Engineer: The target is the ribonuclease VapC: MYMLDTNICIYIIKNKPASVRAKFEQMQIGDVAMSMITFGELEYGALRSQNAIRQLQIIDDLSRYIPVLAMQQEVAKTYAEIRADLTSKGTPIGNNDLWIAAHARTIGATLVSNNTKEFVRVDGLKLENWV

The starting design is an 80-residue minibinder: SLEAEREAMAKRQMDAIAALSYFKHKGDTEGYEATLAEAKKDEKVKAFVEAFLKYAALFGDGLTIRHVEDFQRLYGEQFL

A model of the two together, with the target as the first chain:
Amino acid sequence: MYMLDTNICIYIIKNKPASVRAKFEQMQIGDVAMSMITFGELEYGALRSQNAIRQLQIIDDLSRYIPVLAMQQEVAKTYAEIRADLTSKGTPIGNNDLWIAAHARTIGATLVSNNTKEFVRVDGLKLENWV
Amino acid sequence: SLEAEREAMAKRQMDAIAALSYFKHKGDTEGYEATLAEAKKDEKVKAFVEAFLKYAALFGDGLTIRHVEDFQRLYGEQFL
């Protein structure tokens, strides 16, 4: 199971770089997912765009192939553990990224991101970069 | 409009085969059968799904997202 971060989902939508979409297309439906945090970020970006109706339709079509996963209560416990650890080390990451990392680690998914510099700080997180 | 109706039907058809592919891959028999039963309620959705299942059988356990997208692109119009 792969969890795609917000930027990877945007790369798939825009087909830039094409290599990310090519790897996505070779997956089976059910091999990839997104956090509800990522879905919220995509929806927010659509609502800010000049063509919100079309962008919302694109996100809806994408969710057909990349299911949106709700977060169990355990994700919040994992979030607190990661946040406490990173704070004690003086190496915080962005709040939404922290939730996404906590979600992926809780369900045992491999997080796919181009922002590996931040996510490598999270202990016990499986991480790949498809760029 | 006729265009809007065709787009809505295409969406229903694509959502159906994506759900069937998902539930089969996950081994979720209840979800699979429920999706199939719902698809059979509309003759255009039923026809599209039946054609898709014959196509999907060619790939066995190797059915990819691209195969699903290609089915609609190559064959979808005749079911609208």

Where do they meet?

Analyst: Binder helix 1 lies against target D60 and R64 and the target loop from Q28 to D31. Binder helix 4 and the loop before it cover target F24 through I29, plus Y65. All structures here are models, and the effects on binding are computed from them rather than measured.

Engineer: The first candidate is Q72E, in helix 4, where the glutamine has no lasting target contact. Gain, loss or no change?

Analyst: A predicted loss. The glutamate finds no steady partner either, so the contacts don't explain it.

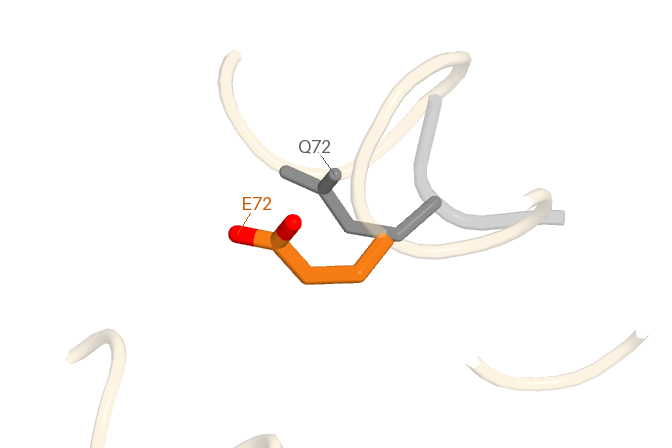
Binder Q72E, old side chain gray and new orange, with no target residue (otherwise blue) close enough to draw. Dashes in these pictures mark polar contacts in a single prediction; the discussion ignores those that don't recur across predictions.

Engineer: Binder R66, in helix 4, rests against target E25, and their backbones hydrogen-bond. With R66H as the only difference, would binding stay the same?

Analyst: No, it is predicted to fall sharply. The candidate has no reliable placement on the target. Arginine may help seat this end of the helix in a way histidine cannot.

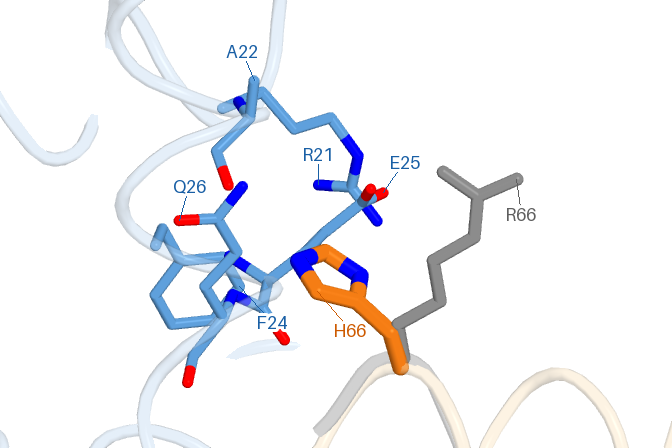
Binder R66H, laid onto the earlier pose, near target F24, E25 and Q26.

Engineer: In helix 1, binder K11 forms a salt bridge with target D60 but sits near the like-charged target R64, which binder A18 touches. Is K11R/A18G harmful or helpful?

Analyst: Helpful, by prediction, and it becomes the working design. R11 lies against target Q57 and D61, forming a salt bridge with the latter, while G18 only grazes the target. Binder M14 gains a backbone hydrogen bond to target R64, and binder S21 meets target I29. Removing the methyl may let the helix settle closer, but neither mutation can be credited alone.

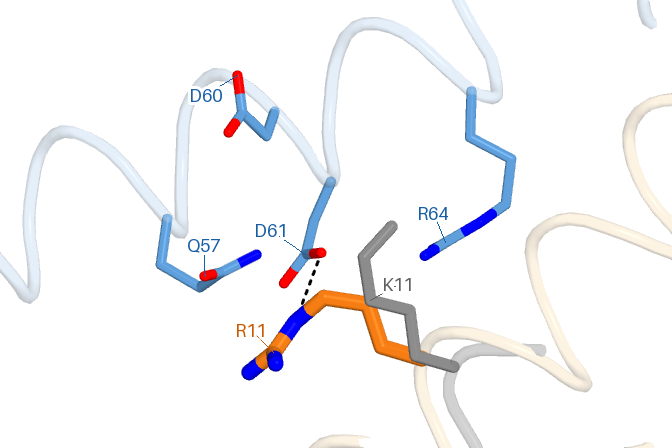
Binder K11R with target Q57, D60, D61 and R64.

Engineer: Binder E69, in helix 4, pairs with target R21 and touches Y65, but lies near the target's acidic E25. Gain, loss or no change from E69L?

Analyst: A computed gain, and it is carried forward. Leucine contacts target E25 and Y65. Relieving repulsion and adding nonpolar surface probably outweigh the lost salt bridge.

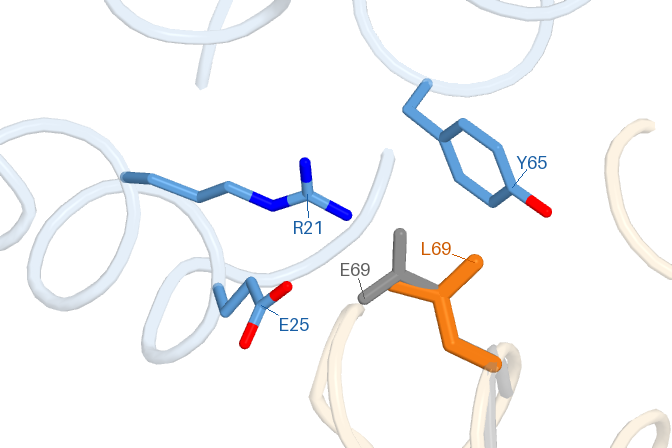
Binder E69L with target R21, E25 and Y65.

Engineer: Binder H25, in helix 1, hydrogen-bonds to target Q28 and D31 and touches G30. H25K/L69M replaces both it and that leucine. Would binding hold steady?

Analyst: No, it is expected to increase, and both join the working design. K25 keeps the bond to target Q28 and the G30 contact, and forms a salt bridge with D31. M69 touches the same residues as leucine. The charge pair is a plausible cause, though the mutations come together.

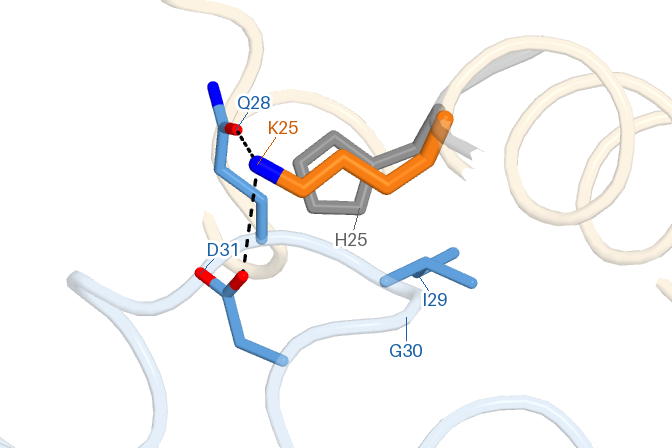
Binder H25K with target Q28, I29, G30 and D31.

Engineer: Binder R11 engages target Q57 and D61, and binder M14 holds target R64. Does R11Y/M14I help or harm?

Analyst: It harms predicted binding greatly. Y11 hydrogen-bonds to target Q57 but makes no salt bridge, and I14 touches target R64 without the backbone bond. Binder M69 gains target F24, but binder Y22 and K25 lose some packing, suggesting that helix 1 shifts.

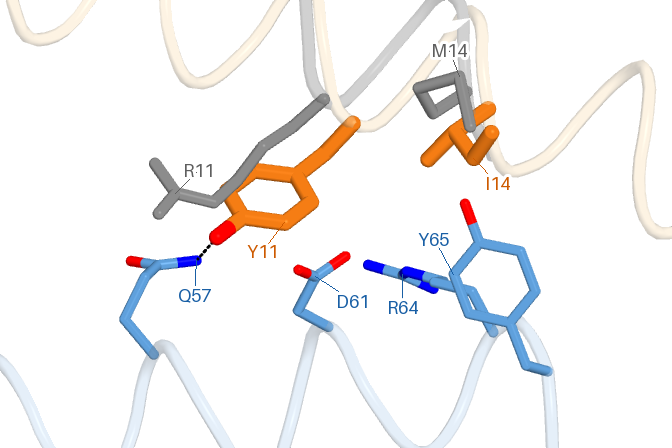
Binder R11Y/M14I with target Q57, D61, R64 and Y65.

Engineer: R11Y/T64A changes that same arginine and the binder loop threonine that rests on target Q26. Gain, loss or no change?

Analyst: A large predicted loss. Y11 turns to target S63 and R64, A64 makes only glancing contact, and binder M14, Y22 and K25 each give up an interaction. Both tyrosine candidates remove a positive charge beside target acids, a possible shared cause, although neither isolates it.

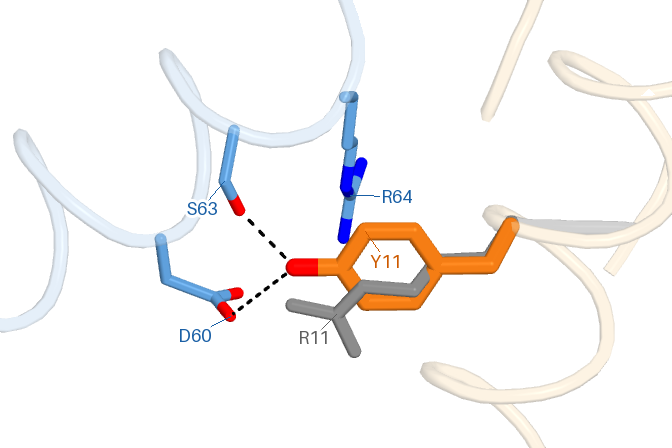
Binder R11Y, the old binder laid onto the new pose, with target D60, S63 and R64.

Engineer: If T64M alone changed that contact with target Q26, would binding be the same?

Analyst: No, it is modelled to decrease. Methionine still touches Q26, so the contacts offer no clear reason. Threonine may better support the loop's shape.

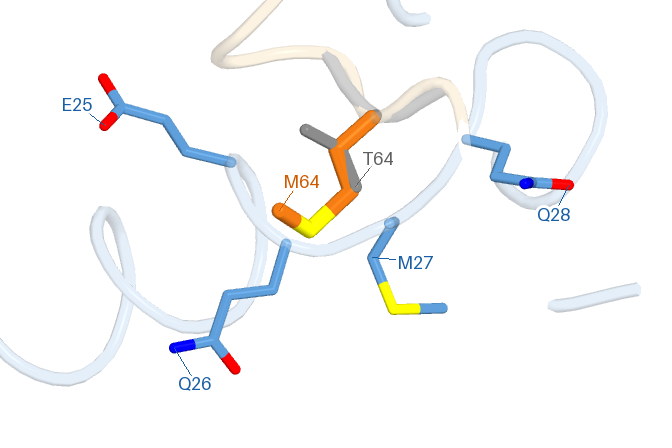
Binder T64M with target E25, Q26, M27 and Q28.

Engineer: Binder K26, in helix 1, touches target G30 and hydrogen-bonds to its backbone. Binder Q78, in helix 4, has no stable target partner. Is K26F/Q78K harmful or helpful?

Analyst: Harmful, in the prediction. F26 stays against G30, but its ring cannot donate that hydrogen bond. K78 finds no steady contact, and binder M14 loses its backbone bond to target R64. The missing bonds may be responsible, but an effect of K78 remains possible.

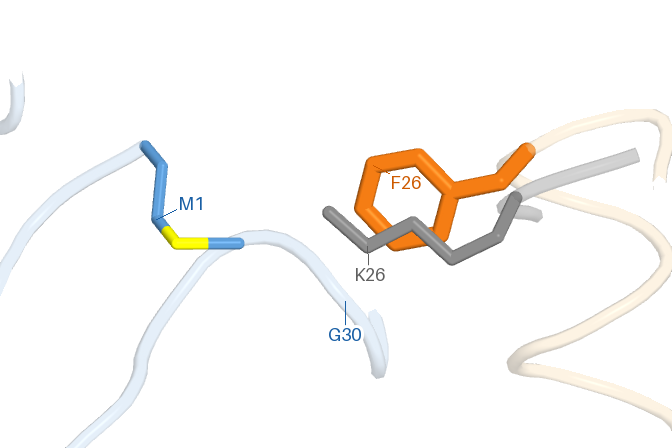
Binder K26F with target M1 and G30.

Engineer: Binder R66 and M69 both touch target E25, and M69 also meets target Y65. Gain, loss or no change from R66I/M69V?

Analyst: A large computed loss, with no dependable bound arrangement to inspect. Both replacements are beta-branched, which could strain helix 4. The resemblance to R66H points toward position 66, without clearing the valine.

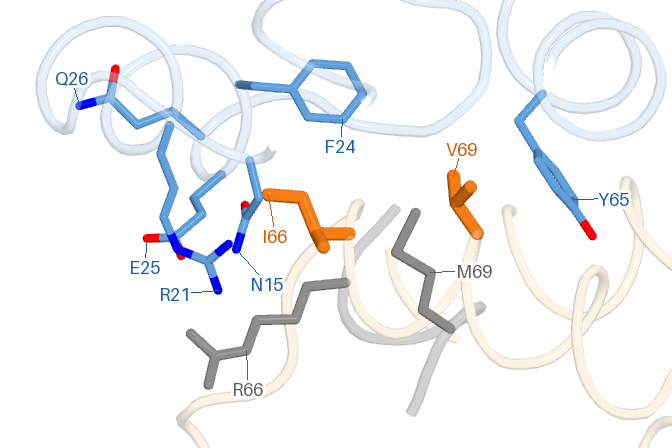
Binder R66I/M69V with target R21, F24, E25 and Y65.

Engineer: R11K restores lysine where arginine contacts target Q57 and D61. With only that difference, would binding remain the same?

Analyst: Yes, about the same by prediction, so R11 stays. Lysine pairs with target D60 instead, and either positive residue seems to serve. That suggests A18G drives the earlier K11R/A18G gain.

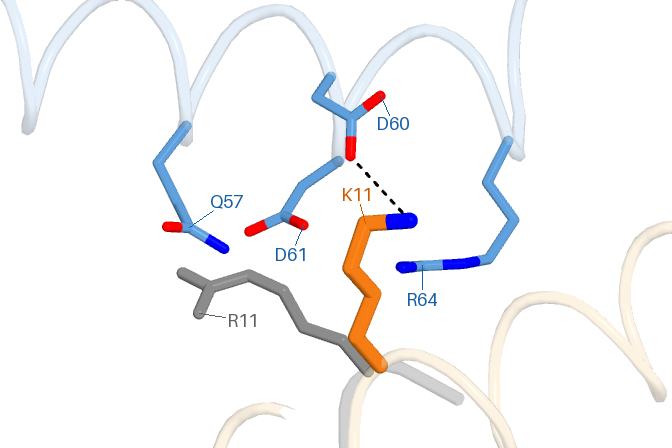
Binder R11K with target Q57, D60, D61 and R64.

Engineer: Binder S21, in helix 1, sits against target I29. Is S21Y helpful or harmful?

Analyst: Very harmful to the modelled complex. Tyrosine still touches I29, but target R64 loses its salt bridge with binder D15 and its hydrogen bond with binder M14, and binder Y22 leaves I29. New contacts form with target D60 and Y65, suggesting that the bulky ring pushes the helix into a different position.

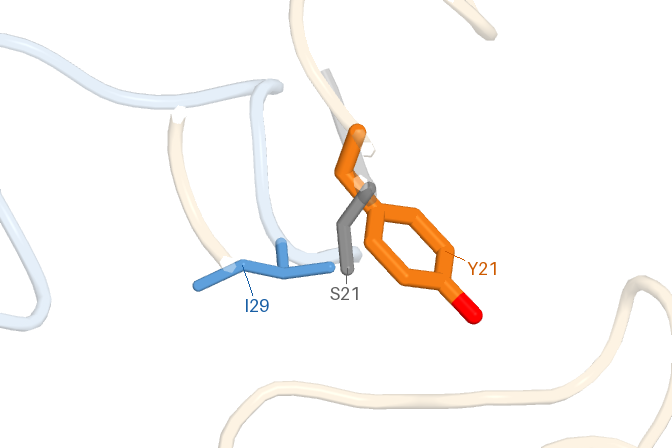
Binder S21Y, the old binder laid onto the new pose, with target I29.

Engineer: K26P replaces the binder lysine bonded to the backbone of target G30. Gain, loss or no change?

Analyst: A steep predicted loss. Proline has no persistent contact, binder Y22 comes off target I29 and G30, and other contacts rearrange. Lacking a backbone amide hydrogen, proline probably distorts helix 1 as well as removing the lysine's bond.

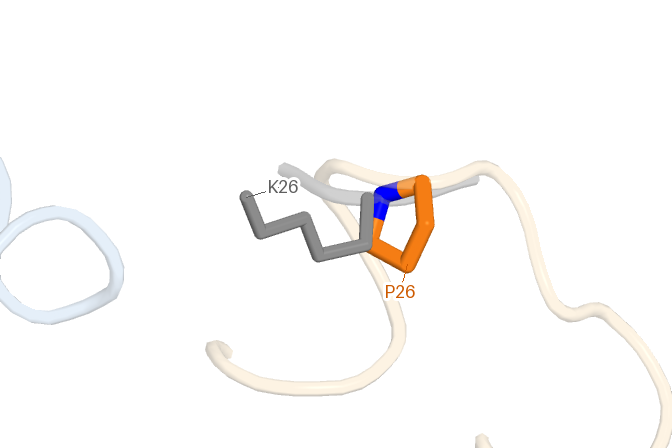
Binder K26P, the old binder laid onto the new pose, with no target residue near enough to draw.

Engineer: Binder R11 pairs with target D61, and binder M69 covers target E25 and Y65. Would R11K/M69L leave binding as it is?

Analyst: Yes, it is computed to be roughly level, and the working design stands. K11 pairs with target D60, while L69 keeps methionine's partners. Leucine and methionine appear interchangeable, which favors H25K as the source of the H25K/L69M gain.

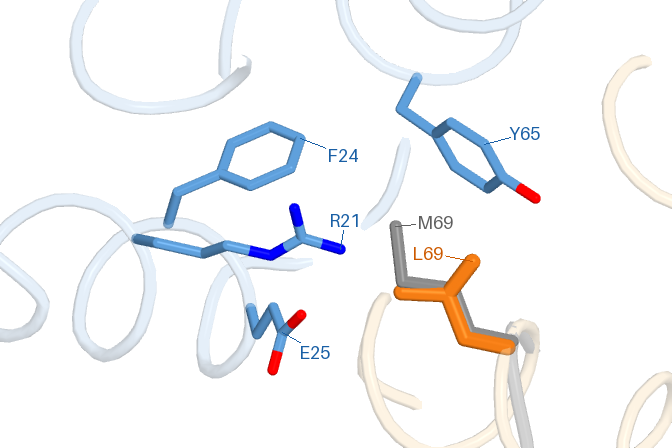
Binder M69L with target R21, F24, E25 and Y65.

Engineer: The binder's own D61, in the loop, makes a backbone hydrogen bond to target Q28. Binder I65, in helix 4, nestles among target F24, E25, M27, Q28, I29 and Y65, with backbone bonds to E25 and M27. Is D61E/I65V harmful or helpful?

Analyst: Predicted to be harmful. E61 keeps its bond, but V65 loses the packing against target M27 and the backbone bond to E25. Binder L63 also loses its backbone bond to target Q28. The shorter valine may underfill this site, though its effect isn't separated from that of D61E.

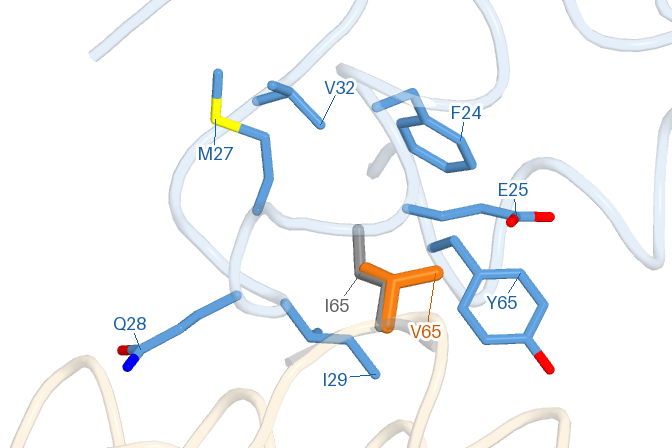
Binder I65V with target F24, E25, M27, Q28, I29 and Y65.

Engineer: In helix 1, binder Y22 covers target I29, G30 and P67, while binder K25 engages target Q28, G30 and D31. Gain, loss or no change from Y22L/K25H?

Analyst: Essentially no predicted change, so it isn't adopted. L22 retains target I29 and P67, H25 touches target I29 and G30 and hydrogen-bonds to D31, and binder K26 lets go of G30. The salt bridge seems dispensable in this combination, though the mutations could be offsetting each other.

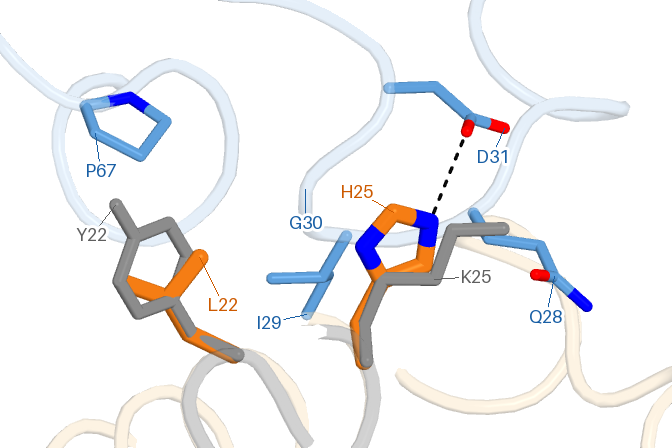
Binder Y22L/K25H with target Q28, I29, G30, D31 and P67.

Engineer: Which design is best overall?

Analyst: The one carrying K11R/A18G/H25K/E69M, predicted to bind far better than the start, with a confidently modelled interface: SLEAEREAMARRQMDAIGALSYFKKKGDTEGYEATLAEAKKDEKVKAFVEAFLKYAALFGDGLTIRHVMDFQRLYGEQFL

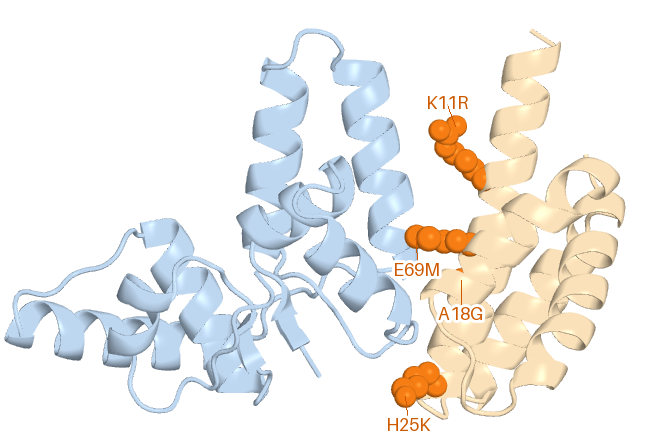
The final complex, target pale blue and binder pale orange, with side chains that differ from the start as orange spheres.

Engineer: What does this target want from a binder?

Analyst: The predictions favor I65 and R66 at the start of binder helix 4, bonded backbone to backbone with target E25 and M27, and threonine just before them at 64. Binder position 69 does better with leucine or methionine than with an acid beside target E25.

Along binder helix 1, they favor arginine or lysine at 11 for target D60 or D61, M14 and D15 against target R64, and small residues at 18 and 21. Facing the target's Q28 to D31 loop, binder Y22 with K25 and L22 with H25 serve about equally, alongside lysine at 26.

They argue against bulk at binder position 21, proline at 26 and replacing R66, and, less certainly, against tyrosine at 11 or a shorter side chain at 65. Even a position without steady contact, such as binder Q72, may carry a cost when changed.